User: The target is a Spirochaetales transcription elongation factor GreA/GreB C-terminal domain-containing protein.

Target sequence: MVANLHLRDYVRLNMEYNIRTFNSHDIKRIRGFLDLATDSKKGERYKSLVRLKNDLAYADIVLPEEMPGNVVTMNSRIRIDNASSKGTEEITLVFPQEADYNQGKVSLLAPLGAALLGCRQGDTVTYIAPGGEVMVKIMEILYQPEANGDFTA

Starting nanobody, numbered sequentially: QVQLVESGGGSVQAGGSLRLSCAASGSTISIYRMGWYRQAPGKQRELVAAIFPDGRTNYADFVKGRFTISRDNAKNTVYLQMNSLKPEDTAVYYCKAQLLILGGGLEVYNYWGQGTQVTVSS

Predicted complex (target, then binder):
């Protein structure tokens, strides 16, 4: 049992160290959230912040105009597929103040949002929801601000 | 200020091997995230491999175990060993040095080499 748990932890760490790409404009805005201290280290917001910190530590950082078009950035609209259900959905990855479930606007600090930033089209990512671990595949990037010349979105 | 010079590119038959070198000057590479990128005509530049100050490495999925990034701090040089080359690997290969400083304000320092051509013929 201990060996199996250690192996699973090791595999998950290696998978989460897959190359993520962030642009410097997004990082500047995200950093404000990363610097926030929290009174509780158990909330969903805190867990998302820890994930983003870890991803940032090992990410490729580029200028907005250098951003590859197949990467999820802030304000990107994407189509995702939940591997455990046969549905697809379109979402836009947004900062927390712009979140709107009815419009498919998912907060960066929600578990799903934190898992998606910097991933490439075709990647499979995981996050923890109340019902357990969820696997999501990034099917298509429908709109990326940087690919459309918007470096300030 | 870091200057990067790539070398080791050239023409090779499919299935062959090449070893790219990226010689750095102006600063030690030991504190930098070093990476190899490539750009084929008409395509966007894409990350191939990265090596971090702590020695960890990451590879793009298309590498599939064929390439190895390594670092020699004594020579201030980063390498990309490319084996089992395919025509699809034809591109200009670039070296990048990145330093991220999170104290105070966010500071990102990116330095690029001029690139070296790799051509793989079928």
């Amino acid at each position: 049992m201990v060996a199996n748990l250690h192996l699973r932890d090791y595999v998950r760490l290696n998978m989460e160290y897959n190359i993520r790409t962030f642009n410097s404009h997004d990082i500047k805005r995200i950093r404000g959230f990363l610097d926030l201290a929290t009174d509780s280290k158990k909330g969903e917001r805190y867990k998302s912040l820890v994930r983003l910190k870890n991803d940032l530590a090992y990410a490729d950082i580029v200028l907005p105009e250098e951003m590859p078009g197949n990467v999820v950035t802030m304000n990107s609209r994407i189509r995702i597929d939940n591997a455990s259900s046969k549905g697809t959905e379109e979402i836009t990855l947004v900062f927390p103040q712009e979140a709107d479930y009815n419009q498919g606007k998912v907060s960066l600090l929600a578990p799903l949002g934190a898992a998606l930033l910097g991933c490439r089209q075709g990647d499979t990512v995981t996050y923890i929801a109340p019902g357990g671990e969820v696997m999501v595949k990034i099917m298509e990037i429908l709109y990326q601000p940087e690919a459309n010349g918007d470096f300030t979105a | 200020q870091v200057q990067l010079v790539e070398s080791g590119g050239g023409s090779v038959q499919a299935g062959g091997s090449l070893r790219l070198s990226c010689a750095a000057s102006g600063s030690t590479i030991s504190i930098y995230r070093m990476g190899w990128y490539r750009q084929a005509p008409g395509k966007q530049r894409e990350l191939v491999a990265a090596i971090f100050p702590d020695g960890r490495t990451n590879y793009a999925d298309f590498v599939k175990g064929r390439f190895t990034i390594s670092r020699d701090n004594a020579k201030n040089t980063v390498y990309l060993q490319m084996n089992s080359l395919k025509p699809e690997d034809t591109a200009v290969y670039y070296c990048k040095a990145q330093l991220l400083i999170l104290g105070g304000g966010l500071e990102v320092y990116n330095y690029w080499g001029q690139g070296t051509q790799v051509t793989v013929s079928s």

All structures and binding outcomes here come from computation, not experiment.

In the binder's CDR3, L100 rests against target L56. Would swapping the starting template for the L100K variant improve predicted binding?

Reply: No, it's a setback. The variant has no reliable docked position, perhaps because a charge suits this hydrophobic contact poorly.

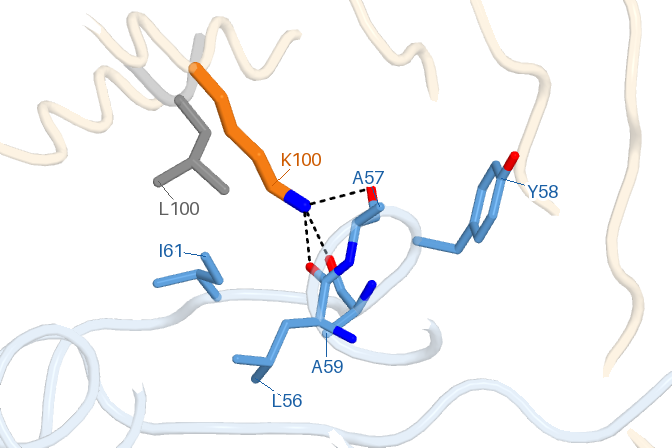
L100K near target L56, A57 and I61, with old side chains gray, new ones orange and target residues blue. Only one of the repeated predictions is pictured each time, with dashes for its possible hydrogen bonds; only those that persist from model to model count as bonds in the text.

User: CDR1's R33 salt-bridges target D60 and hydrogen-bonds A59's backbone, while CDR3's Q98 touches target I61 and bonds to its backbone. Which way would R33F with Q98A move binding?

Reply: Downward, the prediction says, with docking uncertain. Both edits remove hydrogen-bonding groups, so either could be responsible.

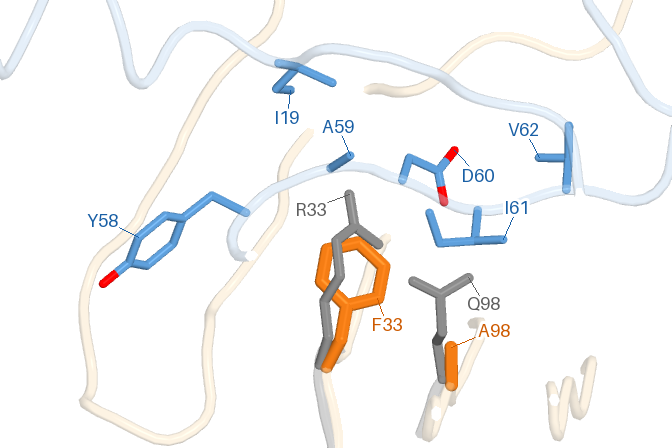
R33F and Q98A overlaid on the template's pose, near target A59, D60 and I61.

User: Q98 holds target I61, and CDR3's L102 touches target L56 and bonds to R31 through its own backbone. How would you categorise Q98F with L102M?

Reply: Affinity-reducing, as modelled, with no dependable pose. Phenylalanine cannot replace glutamine's hydrogen bond, though methionine may also contribute.

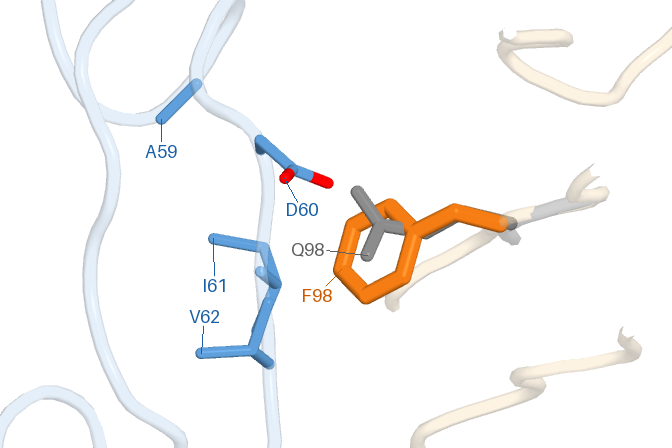
Q98F overlaid on the template's pose, near target A59 to V62.

User: CDR3's N110 hydrogen-bonds the backbone of target I61. Is binding gained or reduced with N110R?

Reply: Gained, by a large predicted margin, so this becomes the template. R110 lies along target I61, V62 and L63 and salt-bridges E66. Its long chain probably covers the hydrophobic stretch while delivering a charge to the acid beyond.

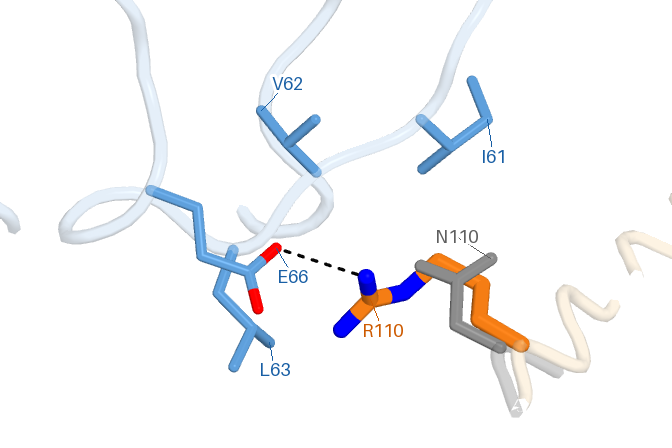
N110R beside target I61, V62, L63 and E66.

User: CDR3's G103 only grazes target R31. Would G103N improve on the template?

Reply: No, it's predicted to be a lateral change, so the template stays. N103 finds no lasting partner, which suggests it adds little.

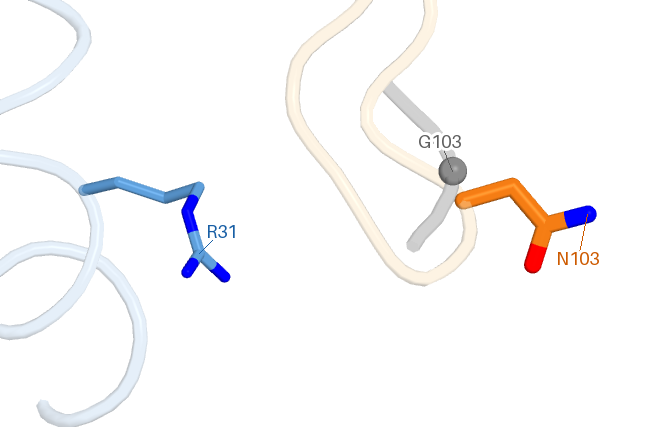
G103N near target R31.

User: In CDR3, G105 brushes target K28 and V108 sits against target I61. Where would G105Q with V108R take binding?

Reply: Sharply downward in the prediction, leaving no trustworthy pose. A charge against I61 or lost glycine flexibility could each explain it.

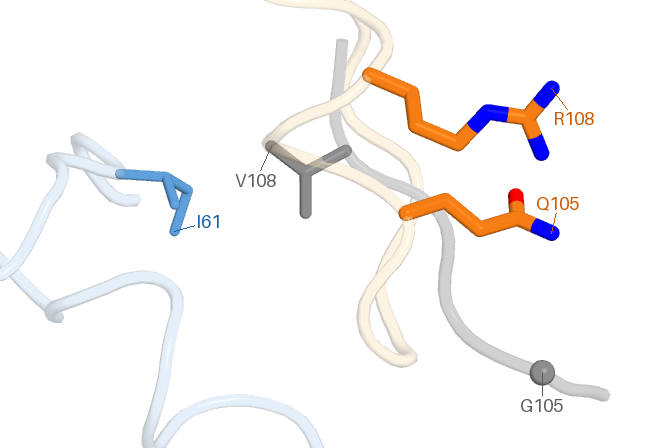
V108R and G105Q overlaid on the template's pose, with target I61.

User: CDR3's L106 leans on I27 and K28 in a target helix. What category does L106D fall into?

Reply: Predicted affinity-reducing. D106 keeps K28 and salt-bridges target R31, but loses I27. The new charge pair apparently cannot repay the lost hydrophobic contact.

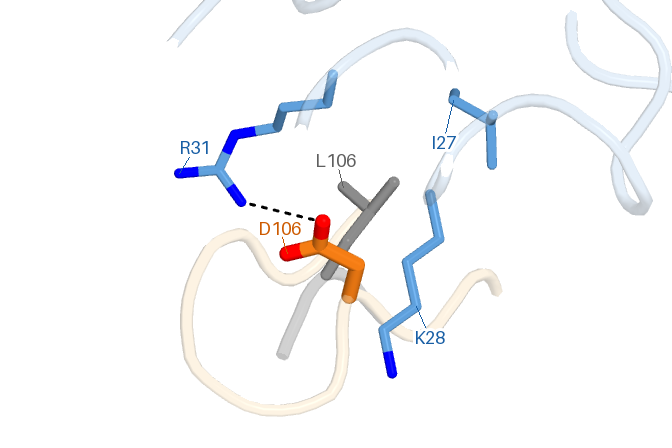
L106D beside target I27, K28 and R31.

User: L100 now touches target A57, and L106 meets target I27 and K28. Do L100I and L106Y together gain or lose binding?

Reply: Neither; predicted binding is about unchanged, and the template stays. I100 only skims the target, while Y106 contacts target I27, R31 and L56 and bonds to L56's backbone. A loss and a gain may cancel.

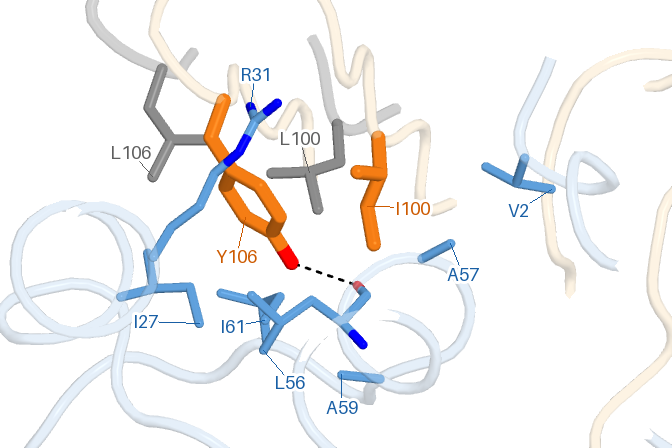
L106Y and L100I near target I27, R31, L56 and A57.

User: R33 currently rests against target D60. Would the R33H variant be a step up?

Reply: No, a sideways move in the model, so R33 stays. H33 hydrogen-bonds target A57's backbone and touches target Y58, which also gains a bond from binder D54. These contacts plausibly compensate.

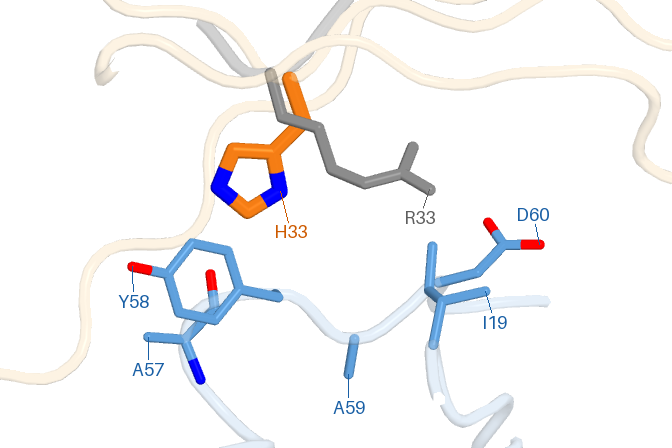
R33H near target A57 to D60.

User: Q98 bonds to the backbone of target A59 and I61 and lies against I61. Which direction does Q98V send binding?

Reply: Steeply downward, by prediction, with no convincing pose. This edit comes alone, and like alanine and phenylalanine, valine lacks the amide that probably anchors the binder to that backbone.

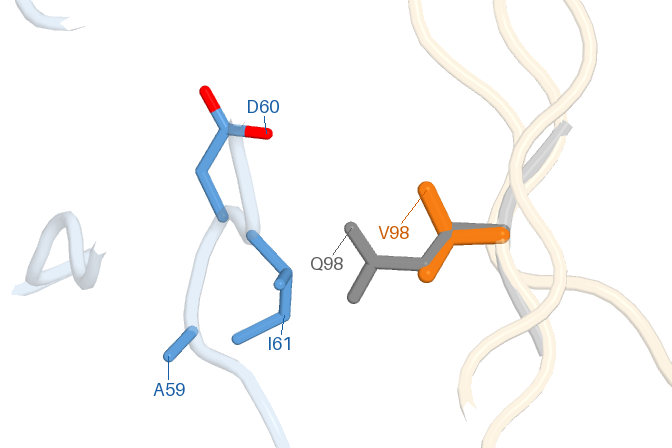
Q98V overlaid on the template's pose, near target A59, D60 and I61.

User: R33 contacts target D60, and L106 target I27 and K28. How do you classify R33K with L106M?

Reply: As affinity-reducing in the prediction. K33 hardly reaches the target, and binder R56 stops resting on target Y58. M106 keeps leucine's partners and adds target R31, so lysine is the likelier cause, though it isn't isolated.

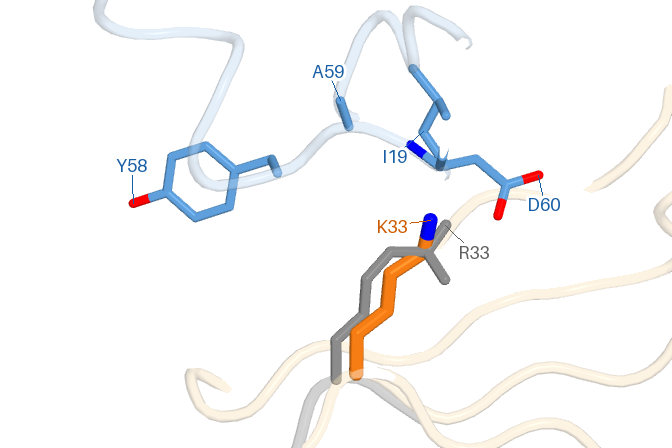
R33K near target I19, Y58, A59 and D60.

User: CDR2's N58 touches I19 in a target loop. Is binding gained or reduced with N58Y?

Reply: Gained, the model says, and the template takes it on. Binder Y58 meets the same I19, while L100 loses target A57. The contacts don't explain the gain, though a ring may cover isoleucine better.

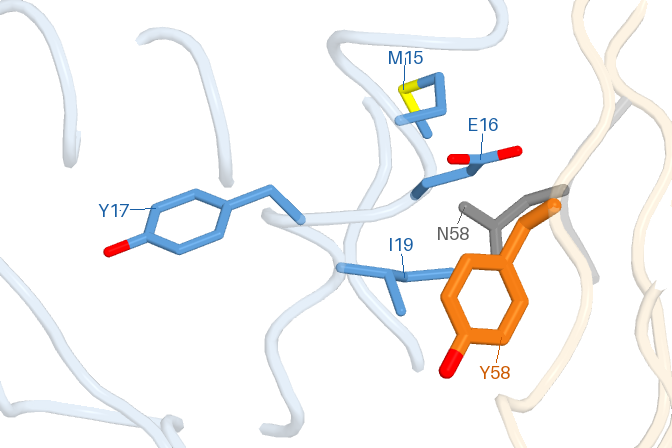
N58Y near target Y17 and I19.

User: L102 touches target A57, and its backbone bonds to target R31. Would switching to L102F help?

Reply: No, the prediction is level, so leucine stays. F102 lies against R31 instead, and binder D54 bonds to target Y58, apparently an even trade.

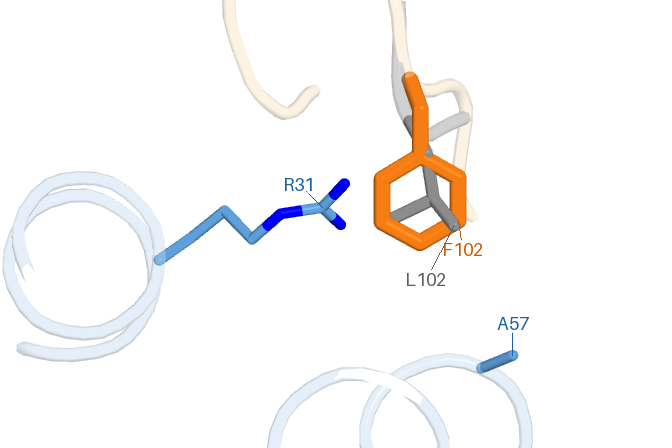
L102F near target R31 and A57.

User: CDR2's R56 touches and hydrogen-bonds target Y58, and V108 meets target I61. If the template acquires R56K and V108I, where does binding go?

Reply: Upward, most likely, and both are carried forward on that prediction. K56 keeps arginine's contacts, and the larger I108 reaches target S24 as well as I61. Binder D54 bonds to target Y58, while R33 loses its D60 salt bridge. Fuller packing may help, but neither edit can be credited alone.

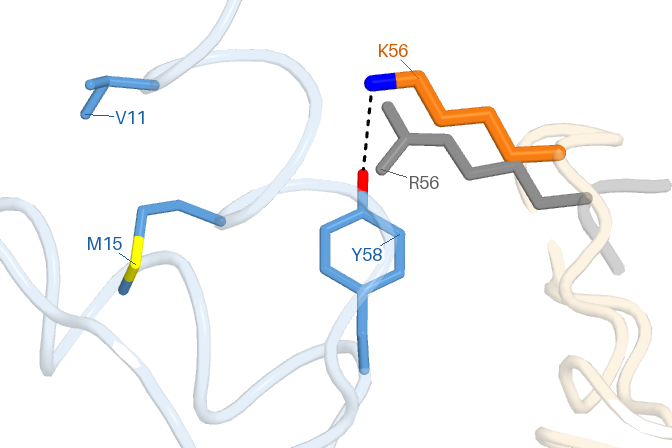
R56K near target V11, M15 and Y58.

User: CDR2's D54 hydrogen-bonds target Y58. How would you categorise D54V?

Reply: Strongly affinity-reducing, as computed. V54 makes no stable contact, and binder K56 no longer lies against target Y58. New contacts with target P68 and R120 don't compensate. Aspartate probably helps organise CDR2 around the target's tyrosine.

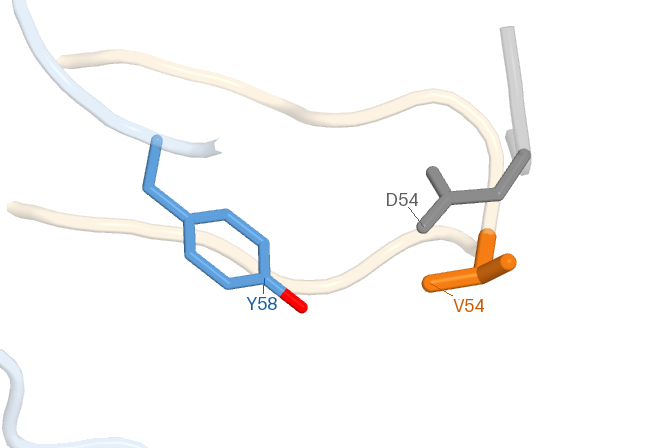
D54V near target Y58.

User: Starting again from D54 and its bond to target Y58, is binding gained or reduced with D54F?

Reply: Greatly reduced, in the prediction. F54 has no steady partner either, although R33 regains its salt bridge with target D60. Two hydrophobic residues of different size fare alike, which points to the missing carboxylate.

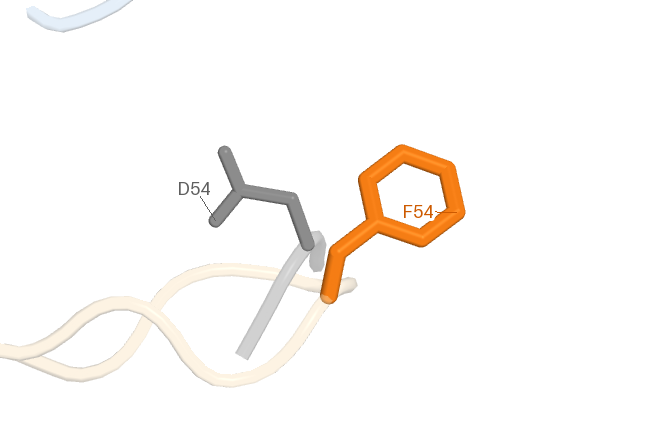
D54F, with the previous binder overlaid on the variant's pose and no target residue close enough to draw.

User: R33 now bonds to the backbone of target Y58 and A59 and touches A59 and D60. Would R33L improve the template?

Reply: No, it's a large predicted setback. L33 merely grazes A59, and target Y58 loses its bond from D54 and packing from K56. Since histidine was tolerated earlier, the need seems to be hydrogen bonding to the target backbone more than charge.

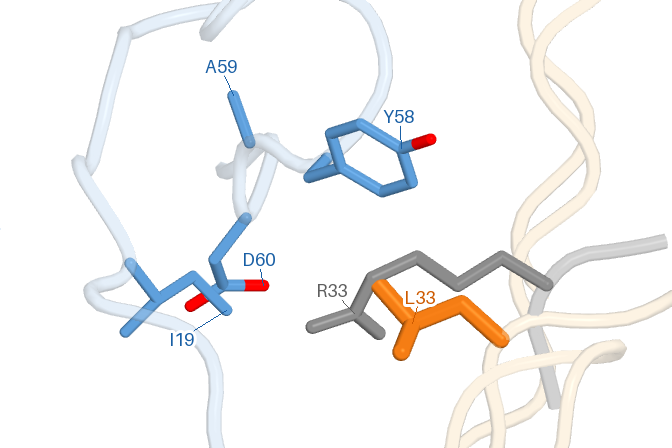
R33L near target I19, Y58, A59 and D60.

User: Which design comes out best?

Reply: The one carrying N110R, N58Y, R56K and V108I. It has a confidently modelled interface and is predicted to bind far better than the start.

Final sequence: QVQLVESGGGSVQAGGSLRLSCAASGSTISIYRMGWYRQAPGKQRELVAAIFPDGKTYYADFVKGRFTISRDNAKNTVYLQMNSLKPEDTAVYYCKAQLLILGGGLEIYRYWGQGTQVTVSS

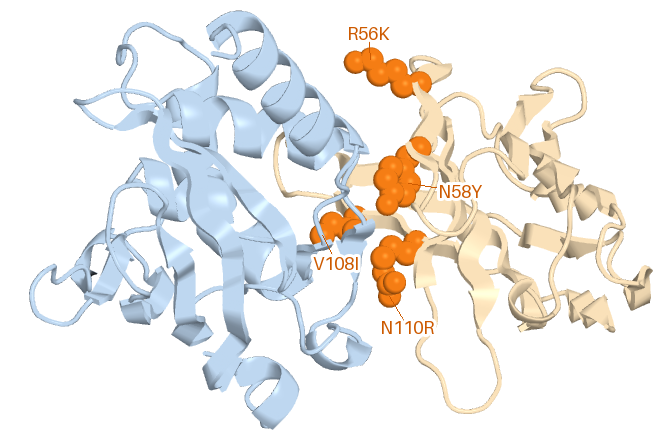
The final complex, target pale blue and binder pale orange, with changed side chains as orange spheres.

User: What does this target want from a binder?

Reply: The predictions favor polar anchors along target Y58 to I61. Binder Q98 and R33 bond to the backbone there, framework Y37 and CDR3's K96 engage D60, and D54 and K56 hold the target's tyrosine. At binder position 110, they favor a long, positive side chain that crosses target I61 to L63 and reaches E66.

Around these anchors, they favor hydrophobic packing: binder Y58 on target Y17 and I19, I108 on I61, L100 and L102 on L56, and L106 on I27. Binder positions 102 and 103 allow some variation.

They disfavor hydrophobic replacements at binder positions 33, 54 and 98, lysine at 100 and aspartate at 106, even with its salt bridge. Arginine at 108 is also suspect, though it appears only alongside another edit.